Mutating a helical minibinder against a DUF3168 domain protein

The surface this binder covers is formed mostly by beta strands of the target, a DUF3168 domain-containing protein from Hyphomicrobiales, with a little help from nearby loops. It includes an acidic patch and a stretch of mixed hydrophobic and polar residues. The binder, 68 residues long, meets it with its first and second helices.

Target sequence: MSLVSDIVARLSAIDPQVFSIVGDAAEFAAIDTVPLSRPAVYAFIKEEASTANERGTGPVLQRCEADVAVIIITDNVGDHEGAAASGDLEALKQTVRAALIGFVPDASQDGTPVEHLSGQLIKFRQGTVWHEELFAAAYYIAEVP

Starting binder sequence: SEAEKELKRVLRIEKQAVLNATQAEIKELAKTKGLSKATELELIVEANEQINAIFDQLHAEGVAAINS

Predicted complex (target, then binder):
């Protein structure tokens, strides 16, 4: 049970299903040039930082605050008048935001909802656009018995 | 540190404002100059890379100042 697996599951549950691929860091790293199917979305922790141990004595418990990257990869649709396709980057961005903003991952354990932080285009490759959405989330790490 | 968290937060806000303004200027330029959509997107990505590099440097300098 991990923060990323909770987010991937949330994205996979989007109805209607708009993404052909929903993946994690390993699947993102395995992309050769572009994903085999599009639109695609990938989620992974871009960076994270733990807060101090919350217990004075006993088993260690720390809250970890994470910046989660959600990478949307879709075909660059033409600029034709009235072109409103499922691959429209702006529509895909809003779909991801609707699914994730306010979502409480099981991994958070304290009810912390996911929040949007930022977004930018990060790559244009072989007719595809790669857009990064960044979300704030939190989860707990603890001493294993 | 709390100072480093605030620096990160402020720089993120400022970076997004610069990213948004730069994208808007490139889109207007593409419209007025008749650039292809591919050229427009390539310019936006290149600008964003430079903006990211600038803000990464600002963050590193701010962290160094806080910890000096």
């Amino acid at each position: 049970m991990s923060l990323v697996s909770d987010i991937v599951a949330r994205l996979s549950a989007i109805d209607p299903q708009v993404f052909s691929i929903v993946g994690d860091a390993a699947e993102f790293a395995a992309i050769d040039t572009v994903p085999l199917s599009r639109p695609a979305v990938y989620a992974f922790i871009k960076e994270e930082a733990s807060t101090a141990n919350e217990r004075g004595t006993g088993p260690v418990l720390q809250r970890c605050e994470a910046d989660v990257a959600v990478i949307i990869i879709t075909d660059n649709v033409g600029d034709h008048e009235g072109a409103a396709a499922s691959g429209d980057l702006e529509a895909l961005k809003q779909t991801v935001r609707a699914a994730l903003i306010g979502f409480v991952p099981d991994a958070s354990q304290d009810g912390t909802p996911v929040e949007h932080l930022s977004g930018q285009l990060i790559k244009f490759r072989q007719g595809t656009v790669w857009h990064e959405e960044l979300f704030a989330a939190a989860y707990y790490i603890a001493e294993v018995p | 540190s709390e100072a480093e968290k605030e620096l990160k937060r402020v720089l993120r806000i400022e970076k997004q404002a610069v990213l948004n303004a730069t994208q808007a200027e490139i889109k207007e330029l593409a419209k007025t100059k008749g650039l292809s959509k591919a050229t427009e997107l390539e310019l936006i990505v290149e600008a964003n890379e430079q903006i990211n590099a600038i803000f990464d440097q600002l963050h590193a300098e701010g962290v160094a100042a806080i910890n000096s």

All structures and binding outcomes here are computational predictions, and none has been measured. Each trial makes a mutation in the template, meaning the best design so far, and is compared with that template.

Trial 1. The mutation p.Lys31Ala shortens a helix 1 lysine of the binder that has no consistent contact with the target. The predicted effect is neutral, and the starting design remains the template. Alanine makes no lasting contact either, which suggests that this position contributes little to the interface.

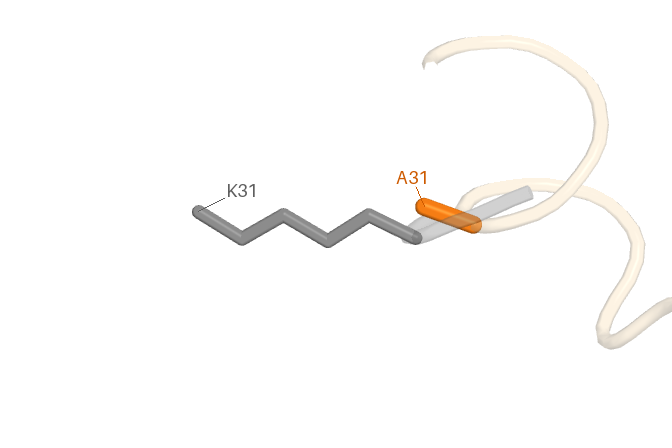
The site of p.Lys31Ala, with the old side chain in gray and the new one in orange; target residues are blue in close-ups, but none is near enough to appear here. Only one of the repeated predictions is pictured each time, with dashes for its possible hydrogen bonds; only those that persist from model to model count as bonds in the text.

Trial 2. In helix 2, binder Asn48 hydrogen-bonds to the backbone of target Leu121, and p.Asn48Trp puts a large aromatic ring in its place. Computed binding goes down sharply, so the mutation is dropped. The variant cannot be placed on the target with confidence. A compact amide is well suited to pairing with a strand's backbone, and tryptophan probably cannot reproduce that geometry.

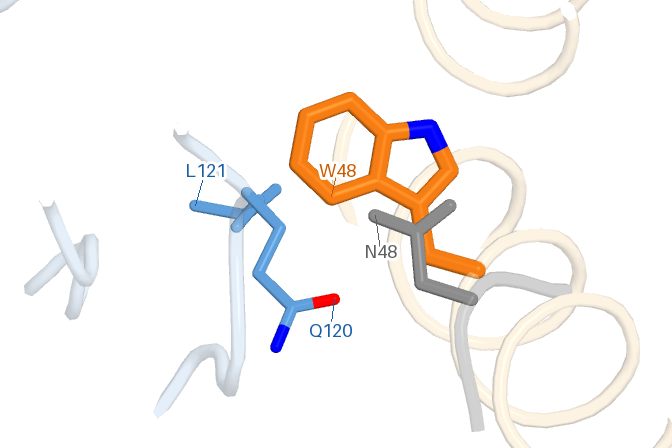
The mutation p.Asn48Trp beside target Gln120 and Leu121.

Trial 3. Binder Lys8, in helix 1, forms salt bridges with target Glu47 and Asp67. Exchanging it through p.Lys8Tyr brings a large predicted loss, and the template is unchanged. No reliable bound arrangement emerges. The likely cause is that tyrosine has no positive charge to offer these acidic side chains.

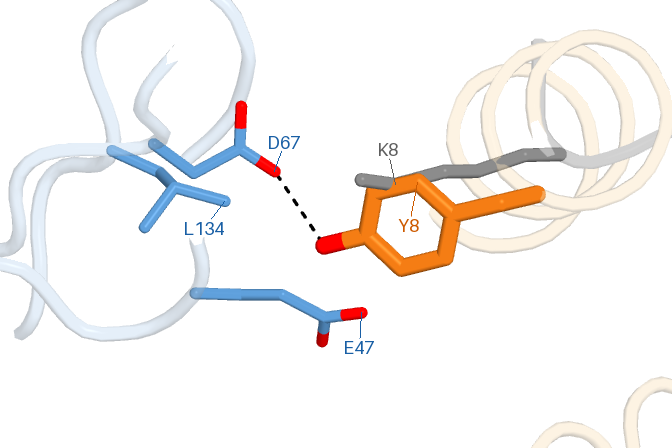
The mutation p.Lys8Tyr with target Glu47, Asp67 and Leu134.

Trial 4. With p.Asn48Glu, the binder asparagine that bonds to the backbone of target Leu121 becomes a longer, acidic residue. This is predicted to be strongly deleterious and is not kept. Again the model is unsure how the binder sits. Glutamate is polar, but it cannot donate a hydrogen bond as an amide can, so polarity alone appears insufficient here.

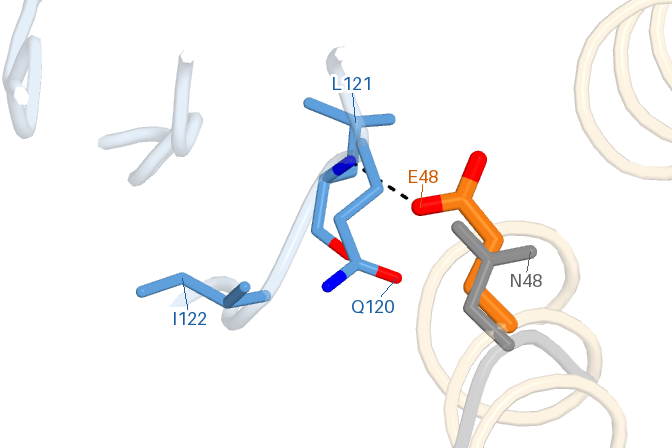
The mutation p.Asn48Glu near target Gln120, Leu121 and Ile122.

Trial 5. The mutation p.Arg12Asn changes a helix 1 arginine that makes a salt bridge with target Asp67 and rests against target Leu117. The predicted effect is strongly negative, and the template stands. Asn12 only grazes Leu117, the salt bridge is gone, and binder Leu41 loses its contact with target Asn76. Arginine probably suits this spot because its long stem covers a hydrophobic neighbor while its charged tip reaches an acid.

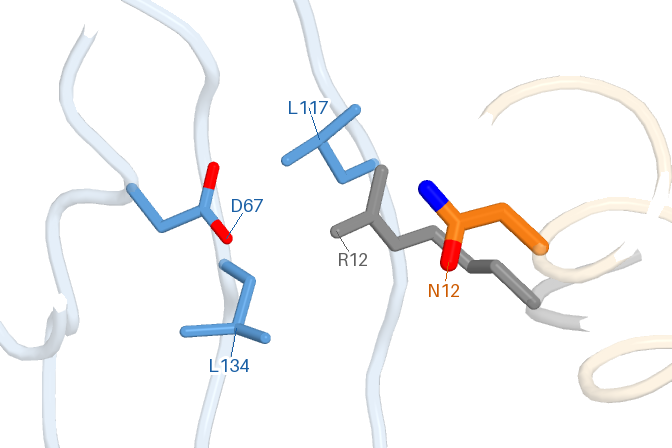
The mutation p.Arg12Asn with target Asp67, Leu117 and Leu134.

Trial 6. Next, p.Arg12Tyr puts an aromatic residue where the same arginine meets target Asp67 and Leu117. Computed binding falls steeply, and arginine stays. Tyr12 does hydrogen-bond to Asp67 and lies against target Leu117, Ser118 and Leu134. Elsewhere, however, binder Lys8 loses its salt bridge with target Glu47, binder Leu41 loses touch with target Asn76, and binder Lys5 comes close to the like charge of target Arg63. Both replacements for Arg12 remove its positive charge, and extra packing does not seem to compensate.

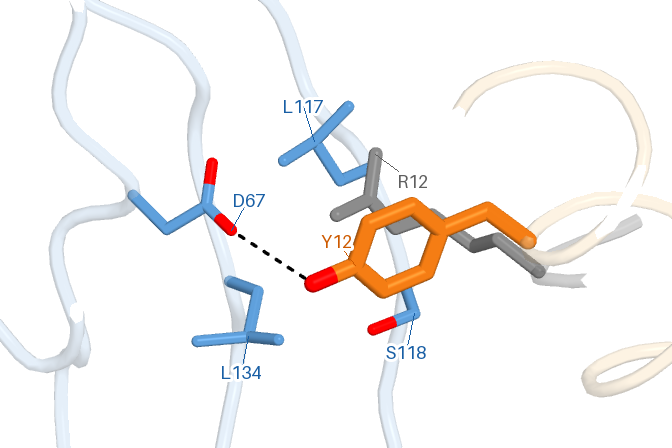
The mutation p.Arg12Tyr among target Asp67, Leu117, Ser118 and Leu134.

Trial 7. Binder Val45, in helix 2, nestles against target Leu121, Ile122 and Lys123, and p.Val45Ile enlarges it by one carbon. The change is predicted to be neutral, so the template keeps valine. Ile45 preserves those contacts and also reaches target Phe124. The site appears to accept either branched hydrophobic residue, and the added contact brings no clear advantage.

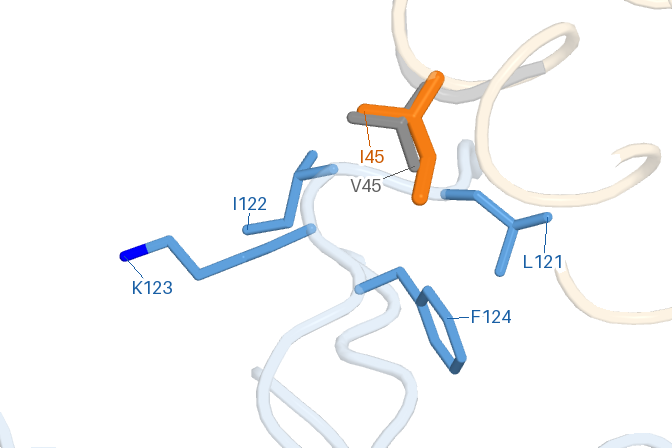
The mutation p.Val45Ile against target Leu121, Ile122, Lys123 and Phe124.

Trial 8. Near the start of helix 1, p.Lys5Arg replaces a lysine that forms a salt bridge with target Glu65. Computed binding stays about level, and the mutation is not adopted. Arg5 merely brushes target Thr51 and Glu65. Either the original salt bridge matters little, or a positive charge in the vicinity is enough.

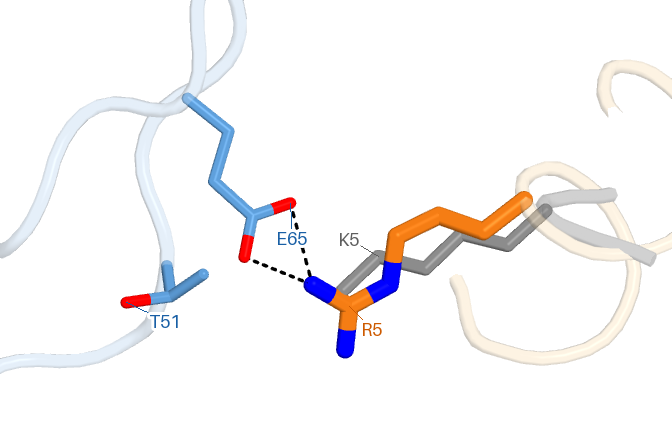
The mutation p.Lys5Arg near target Thr51 and Glu65.

Trial 9. Binder Lys15 sits in the middle of helix 1, in only faint contact with target Gln120. The mutation p.Lys15Pro produces a large predicted loss and is discarded. The variant has no dependable position on the target. Since the lysine touched so little, the problem probably lies in the binder's own structure: proline lacks the backbone hydrogen that a helix needs, and a kink here could displace neighboring interface residues.

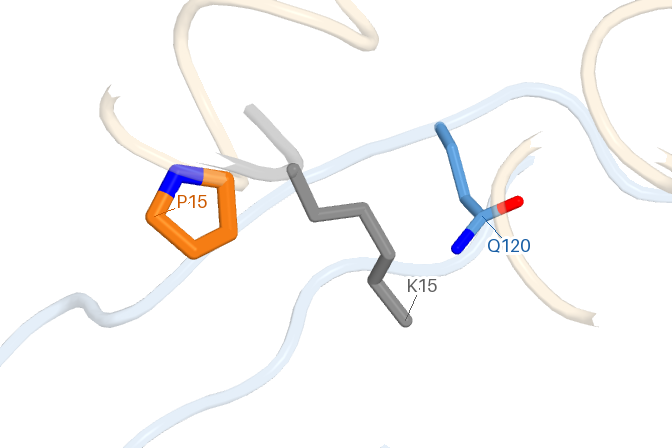
The mutation p.Lys15Pro, overlaid on the template's pose, with target Gln120.

Trial 10. Early in helix 2, binder Lys37 just skims the target loop residue Asn76, and p.Lys37His gives it an imidazole ring. The predicted effect is negligible, leaving the template as it is. His37 hydrogen-bonds to Asn76 and leans on target Gly78. Such contacts at the rim of an interface may gain little over contacts with water.

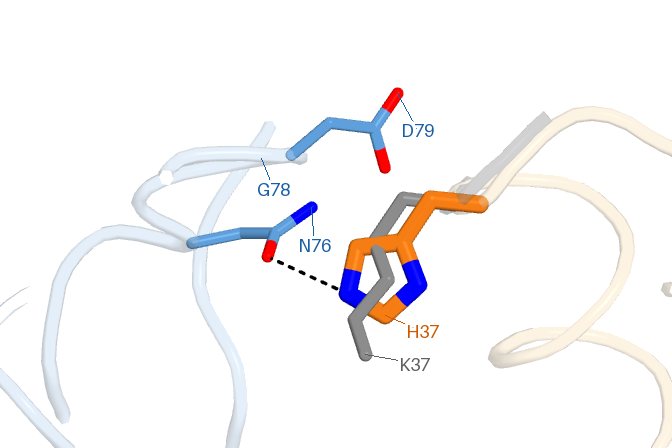
The mutation p.Lys37His beside target Asn76, Gly78 and Asp79.

Trial 11. The mutation p.Asn52Tyr alters a helix 2 asparagine that hydrogen-bonds to target Gln120. It is predicted to be highly deleterious, so asparagine is retained. The modelled complex is too uncertain for new contacts to be read. Plausibly the bulky ring both breaks the amide pairing and keeps the helix from lying close to the strand.

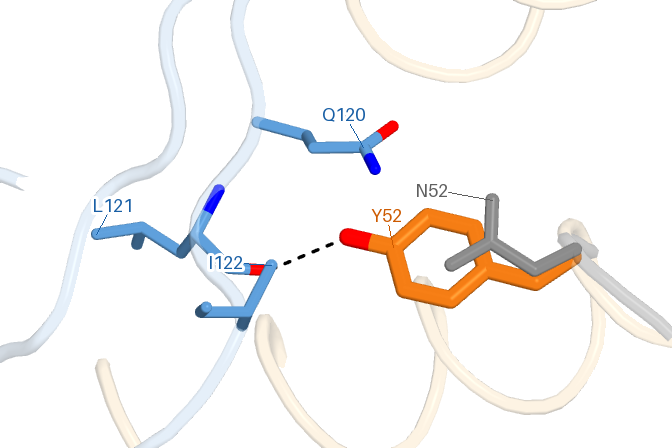
The mutation p.Asn52Tyr near target Gln120, Leu121 and Ile122.

Trial 12. Binder Ala38, near the start of helix 2, sits against target Phe124, and p.Ala38Asp makes it acidic. Computed binding goes up, and this variant becomes the template. Asp38 still lies against Phe124 and finds no new partner, so the contacts do not explain the gain. One possibility is that the negative charge steadies the first turn of the helix, where acidic residues are generally favorable.

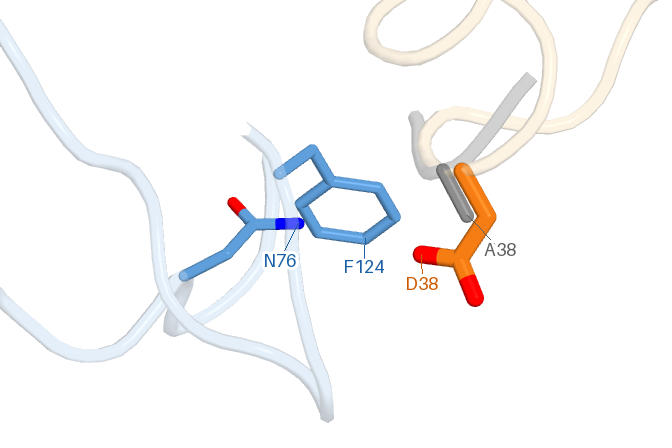
The mutation p.Ala38Asp with target Asn76 and Phe124.

Trial 13. In the template carrying Asp38, p.Lys8His replaces the lysine that pairs with target Glu47 and Asp67. A large predicted loss follows, and the mutation is set aside. His8 makes only glancing contact with these acids. Histidine is shorter than lysine and mostly uncharged at neutral pH, so this result and the tyrosine trial together point to a need for a long, positively charged side chain.

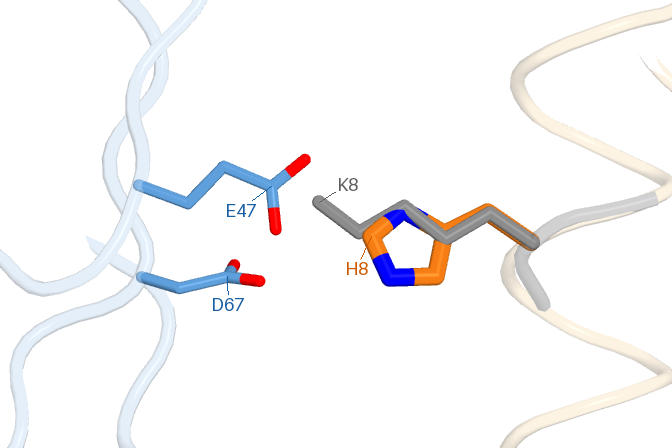
The mutation p.Lys8His facing target Glu47 and Asp67.

Trial 14. The mutation p.Asn48Ile places a branched hydrophobic residue where the binder hydrogen-bonds to the backbone of target Leu121. The predicted effect is strongly negative, and the template holds. No convincing docked structure is obtained. Aromatic, acidic and aliphatic replacements have now fared alike, which suggests that this position depends on the particular size and hydrogen bonding of asparagine.

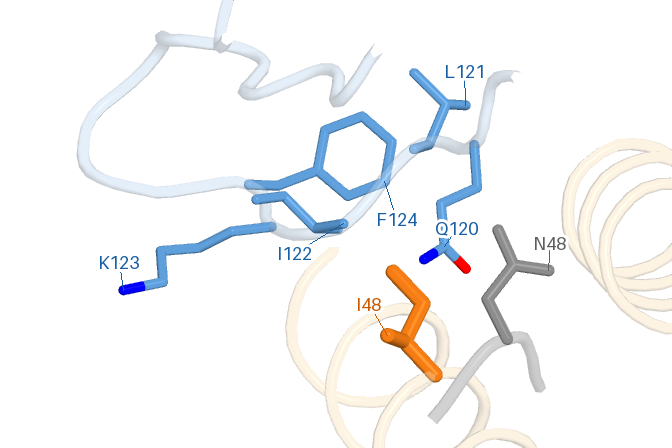
The mutation p.Asn48Ile alongside the target strand from Gln120 to Phe124.

Trial 15. Binder Leu19, in helix 1, rests on target Gln120, and p.Leu19Ile shifts its branch point closer to the backbone. The result is a predicted gain, and Ile19 joins Asp38 in the template. Isoleucine keeps the contact with Gln120. Binder Val45 also picks up a contact with target Leu121, present in the starting design but not in the preceding template. The new shape may let the helices settle better on the strand, although the local contacts reveal no clear cause.

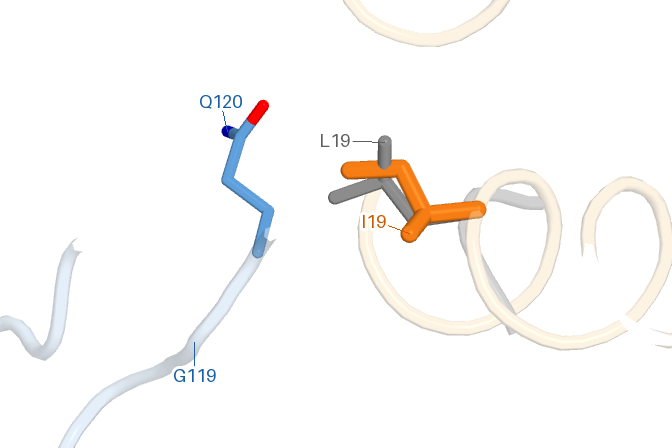
The mutation p.Leu19Ile beside target Gly119 and Gln120.

Trial 16. With p.Arg9Lys, one basic residue replaces another at a helix 1 position that has no stable contact with the target. Computed binding is essentially unchanged, and the template keeps arginine. Lys9 likewise stays clear of the target, so this conservative swap probably leaves the interface undisturbed.

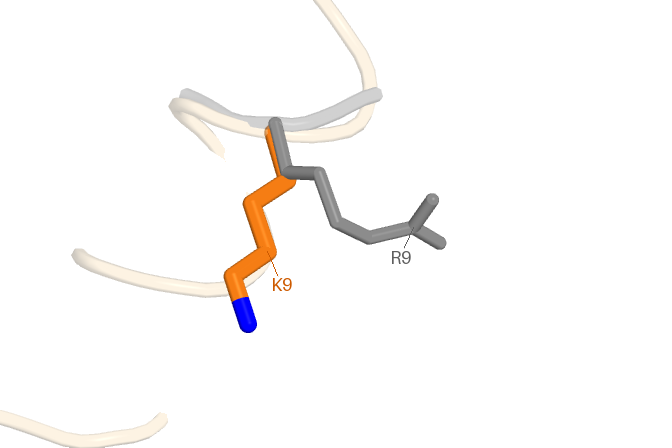
The site of p.Arg9Lys, with no target residue near enough to be shown.

The best design overall carries p.Leu19Ile + p.Ala38Asp. It is predicted to bind better than the starting design, and its interface is modelled with confidence.

Final binder sequence: SEAEKELKRVLRIEKQAVINATQAEIKELAKTKGLSKDTELELIVEANEQINAIFDQLHAEGVAAINS

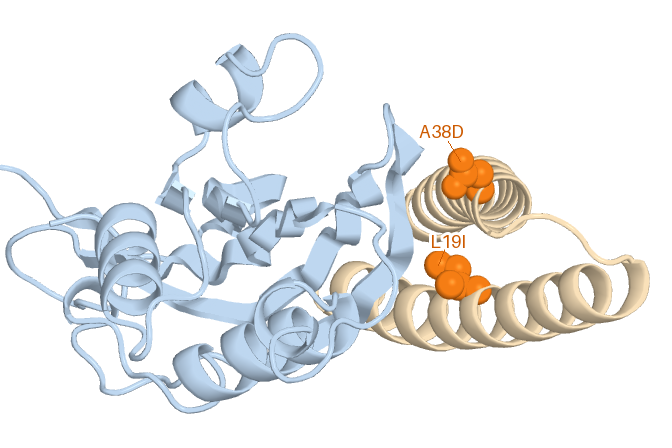
The whole final complex, with the target in pale blue, the binder in pale orange, and the side chains from p.Leu19Ile + p.Ala38Asp as orange spheres.

Against the target's acidic patch, the predictions favor long, positively charged side chains: binder Lys8 for target Glu47 and Asp67, and binder Arg12 for Asp67 and the neighboring Leu117 and Ser118. Binder position 5, near target Glu65, accepts lysine or arginine. Along the target strand, they favor compact amides, with binder Asn48 bonding to the backbone of Leu121 and binder Asn52 to Gln120. Binder Gln16 makes a further backbone hydrogen bond, to target Gly119, but was not varied.

Around these polar anchors, the predictions prefer binder Ile19 on target Gln120 and binder Asp38 by target Phe124, with valine or isoleucine at binder position 45. Binder Leu41, Glu42 and Ile44 complete the packing, the first two on target Phe124 and the last on target Leu121, though none was tested. The changes to avoid, by these predictions, are removing the charge at binder position 8 or 12, replacing Asn48, putting a bulky ring at position 52, and introducing proline into the middle of helix 1.